# Mutating a nanobody against arsenate reductase

The target is arsenate reductase from Nonomuraea.

Target sequence: MEIWINPACSKCRSALSVLDAEAAEYTVRRYLDDPPDEAEIREVLTRLGLEPWDIARTGEARAAELGMDAWPRDAQTRDRWICALAEHPILIQRPIITADDGSAVIGRSEEAVRDALSRPSPGDAGA

Starting nanobody, with both chains numbered sequentially: EVQLVESGGGVVQPGGSLRLSCVASRIISRLDSMAWYRQTPGNQRDWLATIISGDIQLYADSVKGRFTVSRDNAKNTVYLQMNSLRPEDTALYYCRDKSTNYWGQGTLVTVSS

Predicted structure:
């Protein structure tokens, strides 16, 4: 399990507290210091079952500077959204929790974080 | 690769203070996320505090305001400062490296009159 965090984000700190209370095994990624490239963003969107506009923080000043509220949300603009998330990782919704089963969640509620913990690891499913 | 050794446990009266230390062997640059837990007989380990890279501190509600986690990277050490100790704080205290999932051996804290 890996968790993508911004240390200044209260939802990230809340997610970490839930994981630690359950003694979960995880690694931390500070995605603003170690940003995902476009390939990683495409992979995480597949794991989430979401589109890039579903994980874009369009309330950010950077989103306003890019005019993202006017961007279409369709197949023709999908790569434009992904490129913007890779170039400006502050736009990525956090925390993102990648589970060992190849799925992911947006860990912005205790329920979502606990849902990620309930997902079996492929290597550890029988244990 | 990473070994963790807790120390600083002992017997203390209620209202007293102790500082626990967790020393990691060899690799200072690998202490990205460290946590403290405690365990009483017959119970699961309870999470107490986490420190991430020295700038994020998280606390369980049961210890918030009484316990402080800190680190000294030069000494490859994480500390748990415990103040206003109560008899219910009596437990075996463990540190954990979250990145490698290594646990220390534990240090015993006894709070009694």

All structures here, and all verdicts on whether a mutation strengthens, weakens or maintains binding, are computed rather than measured.

## L58Y/K98Y

Problem: How does the nanobody fare with tyrosines at CDR2 position 58 and CDR3 position 98?

Solution: L58Y/K98Y is a far poorer predicted binder than the starting design, which remains the incumbent. Originally, L58 rests against target R13 and L16, while K98 forms a salt bridge with target D20, hydrogen-bonds to the A24 backbone and touches Y26. The mutant cannot be placed reliably, so crowding and lost charge are only possible explanations.

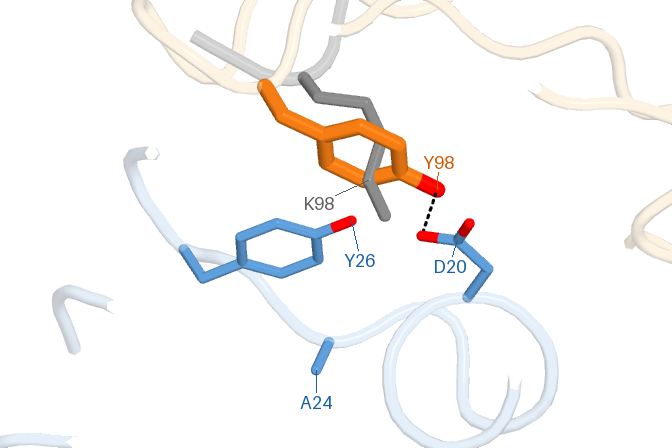
K98Y near target D20, A24 and Y26, with the old side chain gray, the new one orange and target residues blue. In every panel, a dashed line is a polar contact in that particular model; some don't hold up in repeat predictions, and the text doesn't count them.

## I56Q/R96Y

Problem: What follows from putting glutamine at CDR2 position 56 and tyrosine at CDR3 position 96?

Solution: I56Q/R96Y scores far below the incumbent. Binder I56 normally contacts target P7 and R13, and binder R96 hydrogen-bonds to the target backbone at A23 and A24. Both interactions may suffer, but the mutant yields no dependable structure, and neither mutation is tested alone.

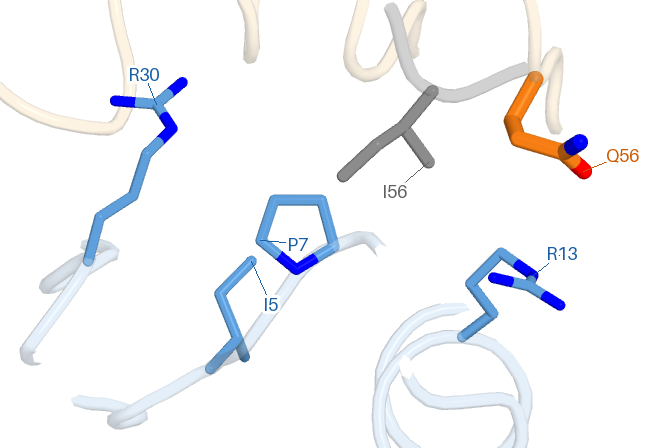
I56Q with target I5, P7, R13 and R30.

## T50W

Problem: What does exchanging threonine for tryptophan at CDR2 position 50 do?

Solution: T50W is predicted to destabilize the complex severely. The threonine hydroxyl hydrogen-bonds to target D20. No trustworthy binding mode emerges for the mutant, but a bulky indole probably cannot fit where that small polar group sits.

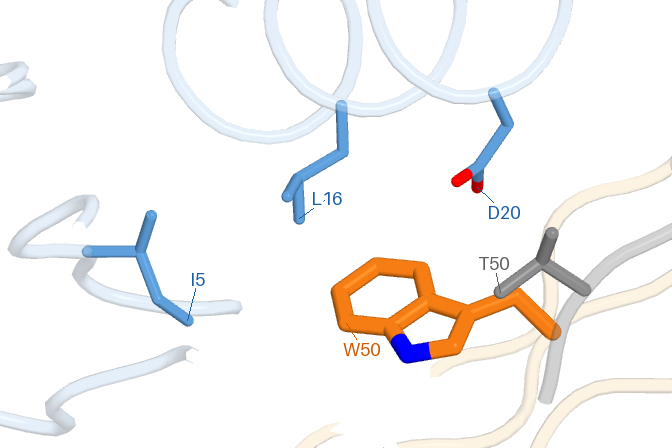
T50W with target I5, L16 and D20.

## L58V/S99Q

Problem: How does a shorter side chain at CDR2 position 58 combine with a longer one at CDR3 position 99?

Solution: L58V/S99Q is a poorer predicted binder than the incumbent. Leucine spans target R13 and L16, whereas valine reaches only L16, and the binder's framework Y37 loses its packing against target A23. Neither residue at position 99 makes lasting contact, so reduced packing is the likelier cause.

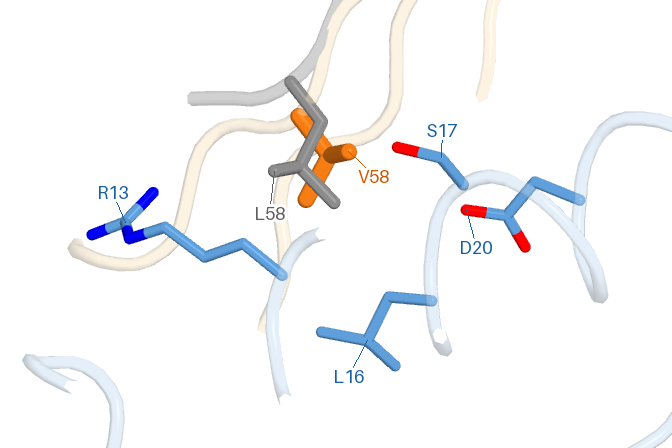
L58V with target R13, L16, S17 and D20.

## S53N/L58P

Problem: What happens when CDR2 takes asparagine at 53 and proline at 58?

Solution: S53N/L58P scores far below the incumbent. The mutations replace a serine that hydrogen-bonds to target R30 and the leucine lying against target R13 and L16. Proline restricts the backbone and lacks an amide hydrogen, so it might distort CDR2, although the mutant's placement is too uncertain to tell.

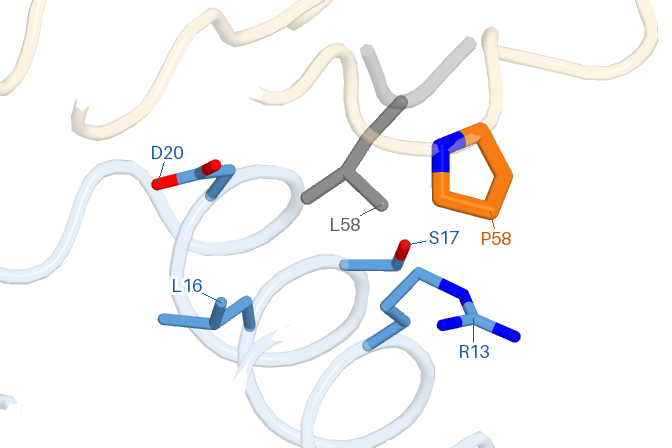
L58P, with the mutant superimposed on the earlier design's pose, beside target R13, L16, S17 and D20.

## S33V

Problem: What is the effect of valine in place of serine at CDR1 position 33?

Solution: S33V is predicted to stabilize the complex and becomes the incumbent. Serine has no persistent partner, but valine nestles against target Y26 and V28, whose nonpolar surfaces plausibly suit its methyl groups. Elsewhere, binder K98 gains a backbone-to-backbone hydrogen bond with target Y26, while binder N101 stops packing against target E25.

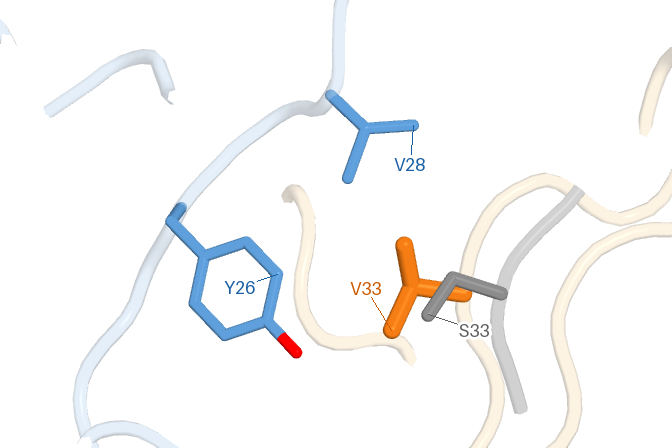
S33V with target Y26 and V28.

## I28G/K98S

Problem: How does the design respond to glycine at CDR1 position 28 and serine at CDR3 position 98?

Solution: I28G/K98S is a better predicted binder, and both mutations join S33V in the incumbent. Serine gives up lysine's salt bridge to target D20, hydrogen bond to A24 and packing against Y26, keeping only the backbone bond with Y26. In exchange, binder R96 gains packing against target A23 and hydrogen bonding to the A24 backbone, and binder N101 again lies against target E25.

A smaller residue may let CDR3 settle more comfortably. Binder position 28 has no lasting contact before or after, but glycine could contribute indirectly, so the credit cannot be assigned.

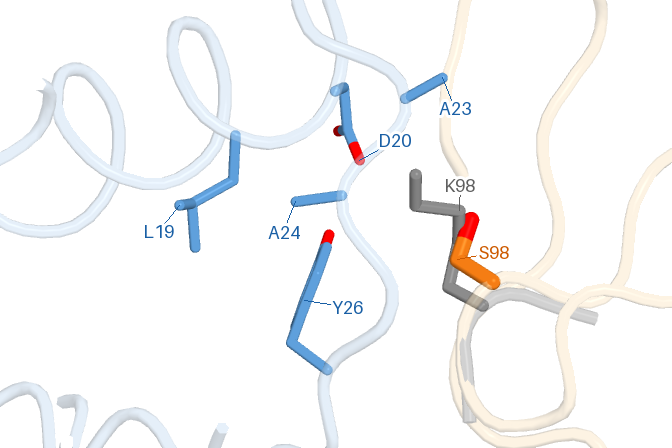
K98S with target D20, A23, A24 and Y26.

## T50D/L58V

Problem: What comes of pairing aspartate at 50 with valine at 58 in CDR2?

Solution: T50D/L58V scores far below the incumbent. The nanobody adopts a different pose: residue 50 leaves target D20 to touch P7 and form a salt bridge with R30, while residue 58 shifts from target R13 and L16 to L16 and V28. Repulsion between the new carboxylate and target D20 could explain the move.

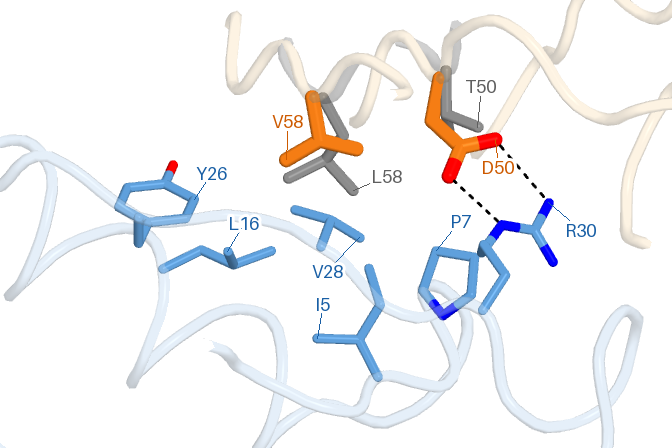
T50D/L58V, with the old binder superimposed on the new pose, beside target P7, L16, V28 and R30.

## T50K/T100K

Problem: How do lysines at CDR2 position 50 and CDR3 position 100 perform?

Solution: T50K/T100K is predicted to destabilize the complex greatly. In the incumbent, T50 touches and hydrogen-bonds to target D20, and T100 grazes target E25. Lysines might seem natural partners for these acids, yet no reliable pose results. Size and geometry at position 50 may matter more than complementary charge.

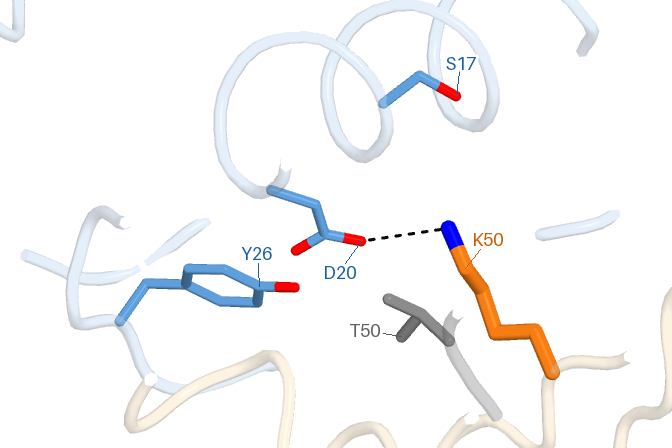
T50K with target S17, D20 and Y26.

## I52D/T100N

Problem: Where does a mutant with aspartate at CDR2 position 52 and asparagine at CDR3 position 100 stand?

Solution: I52D/T100N is a poorer predicted binder than the incumbent. Residue 52 trades hydrophobic contact with target L16 and V28 for a salt bridge to R30, while residue 100 still only skims target E25. Binder I56 gains contact with target L16, and binder S99 bonds to the target Y26 backbone, but these additions apparently cannot repay the lost packing.

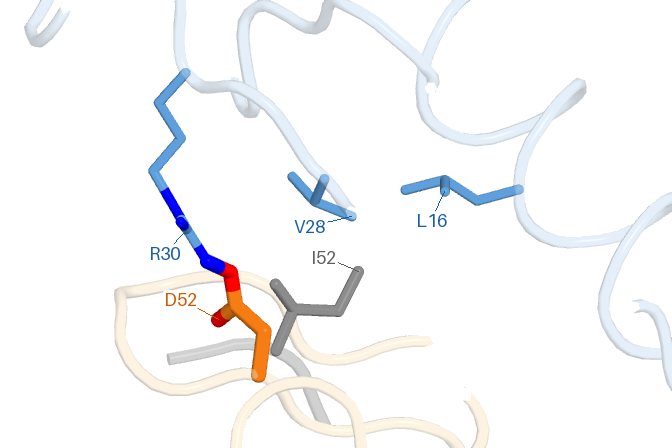
I52D with target L16, V28 and R30.

## L58I

Problem: What does replacing leucine with its isomer do at CDR2 position 58?

Solution: L58I scores about level with the incumbent and is not carried forward. Isoleucine contacts target R13 and L16 just as leucine does, suggesting that branching matters little when size and hydrophobicity are preserved.

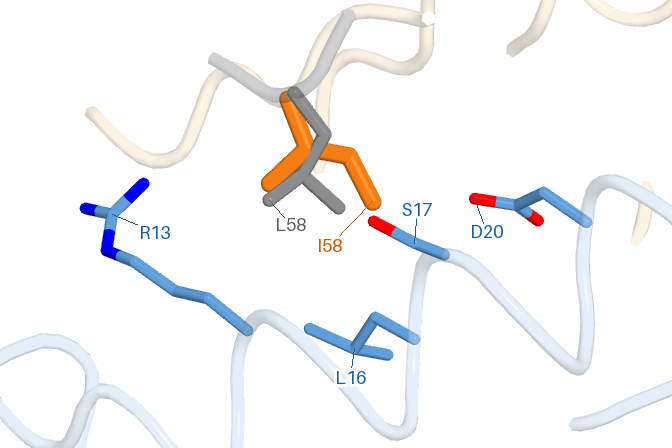
L58I with target R13, L16, S17 and D20.

## D32E/S53G

Problem: What results from glutamate at CDR1 position 32 together with glycine at CDR2 position 53?

Solution: D32E/S53G scores above the incumbent and replaces it. Binder D32 has no stable contact, whereas glutamate, one methylene longer, forms a salt bridge with target R30. By now binder S53 only brushes that arginine, as does glycine. Binder S99 also gains a hydrogen bond to the target Y26 backbone. The acid's longer reach is an appealing explanation, though glycine may contribute room or flexibility.

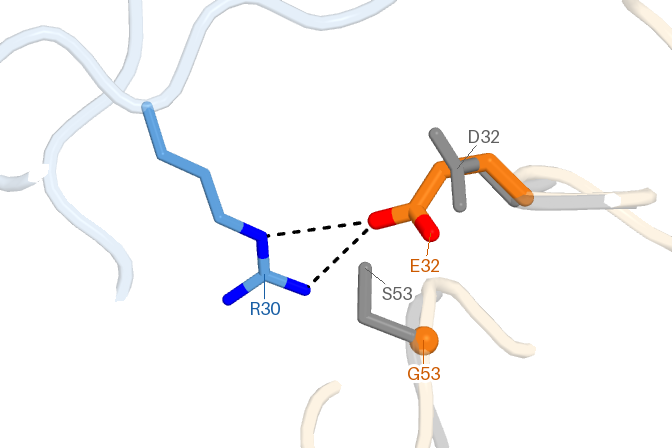
D32E/S53G with target R30.

## I52Y/S99A

Problem: How do tyrosine at CDR2 position 52 and alanine at CDR3 position 99 affect the complex?

Solution: I52Y/S99A is predicted to destabilize it. Tyrosine retains isoleucine's contacts with target L16, V28 and R30, adding packing against Y26 and hydrogen bonds to D20 and Y26. Alanine loses serine's bond to the target Y26 backbone and merely grazes E25, Y26 and T27. That loss, or the cost of accommodating a ring, may outweigh the gains; the contacts alone do not settle it.

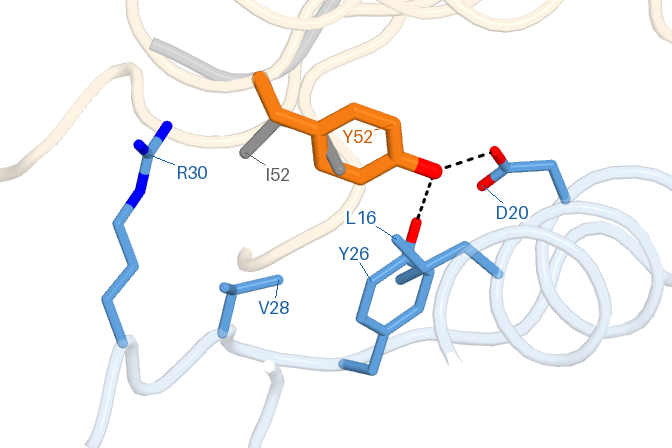
I52Y with target L16, D20, Y26, V28 and R30.

## D55Y/L58E

Problem: What if CDR2 carries tyrosine at 55 and glutamate at 58?

Solution: D55Y/L58E is a much poorer predicted binder than the incumbent. Tyrosine forfeits aspartate's salt bridge to target R30 and finds no regular partner. Glutamate pairs with target R13 but lacks leucine's contact with L16. Despite some gains elsewhere, binder I52 also loses target V28, and binder S99 its bond to target Y26. A new salt bridge again seems inadequate compensation.

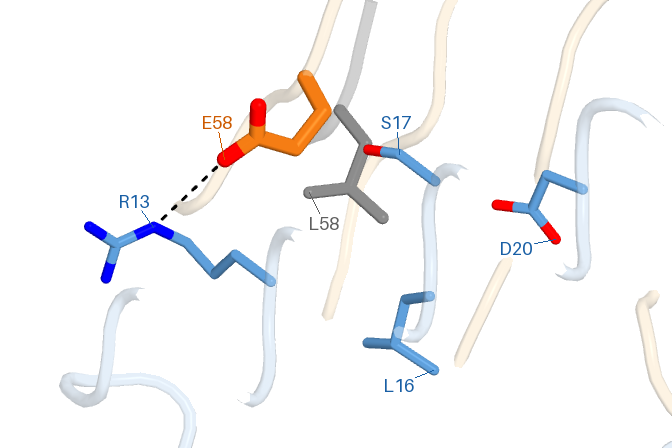
L58E with target R13, L16, S17 and D20.

## D55E/L58W

Problem: How do glutamate at 55 and tryptophan at 58 fare in the same loop?

Solution: D55E/L58W scores far below the incumbent. Glutamate preserves the salt bridge to target R30. Tryptophan keeps target L16 but leaves R13, touching S17 and hydrogen-bonding to D20 instead. Binder W47 loses target A21 and binder S99 its bond to target Y26, while binder S98 and W103 gain packing. The large ring may be nudging the interface out of its preferred fit.

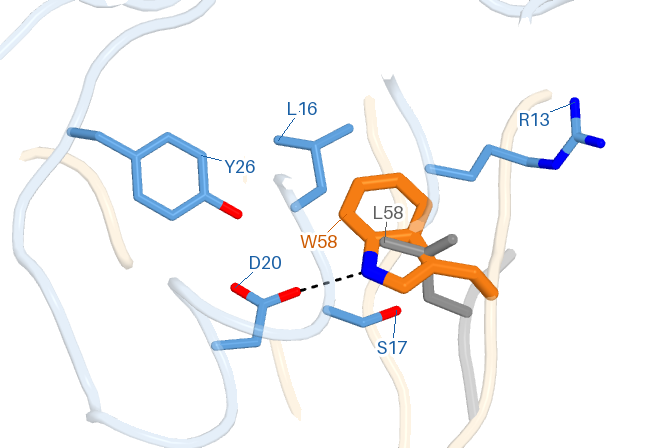
L58W with target R13, L16, S17, D20 and Y26.

## I56L/T100D

Problem: What do leucine at CDR2 position 56 and aspartate at CDR3 position 100 bring?

Solution: I56L/T100D leaves predicted binding essentially unchanged, and the incumbent stays. Isoleucine's packing against target P7 gives way to glancing contacts with I5, P7, R13, L16 and R30. Aspartate, like threonine, hardly meets target E25. Both positions appear to tolerate these changes.

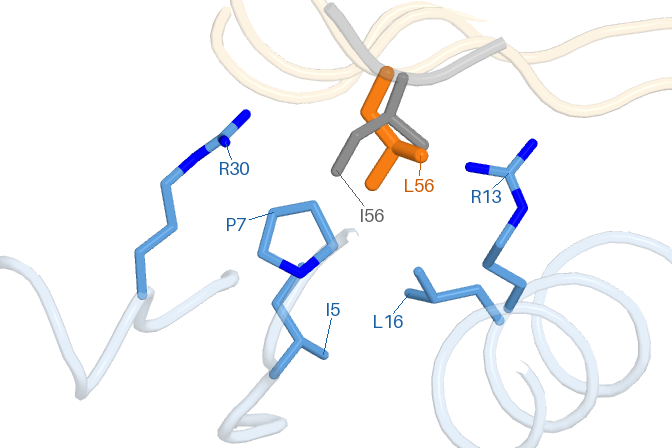
I56L with target I5, P7, R13, L16 and R30.

## I28G/D32E/S33V/S53G/K98S

The best design overall carries these five mutations. It is a far better predicted binder than the starting nanobody, and its interface is modelled with confidence.

Final sequence: EVQLVESGGGVVQPGGSLRLSCVASRIGSRLEVMAWYRQTPGNQRDWLATIIGGDIQLYADSVKGRFTVSRDNAKNTVYLQMNSLRPEDTALYYCRDSSTNYWGQGTLVTVSS

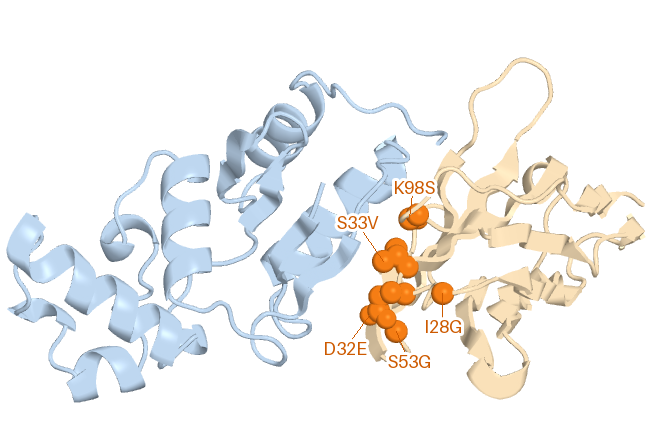
The whole final complex, with the target pale blue, the binder pale orange and side chains that differ from the start as orange spheres.

The predictions favor moderately sized aliphatic side chains over the target's nonpolar surface: binder V33 against target Y26, binder I52 against target L16 and V28, and leucine or isoleucine at 58 across target R13 and L16. Framework Y37 and W47, never varied, cover the target between S17 and A23.

Among polar contacts, they favor acids at binder positions 32 and 55 for target R30, and a compact threonine at 50 for target D20. In CDR3, R96 bonds to the target backbone at A23 and A24, while serines at 98 and 99 engage it at Y26.

They argue against bulky or charged residues at 50, against aromatic, shorter, acidic or proline replacements at 58, and against trading hydrophobic packing at 52 or 58 for a salt bridge. Most of these warnings rest on paired mutations, so they are less certain than the isolated results for T50W, S33V and L58I.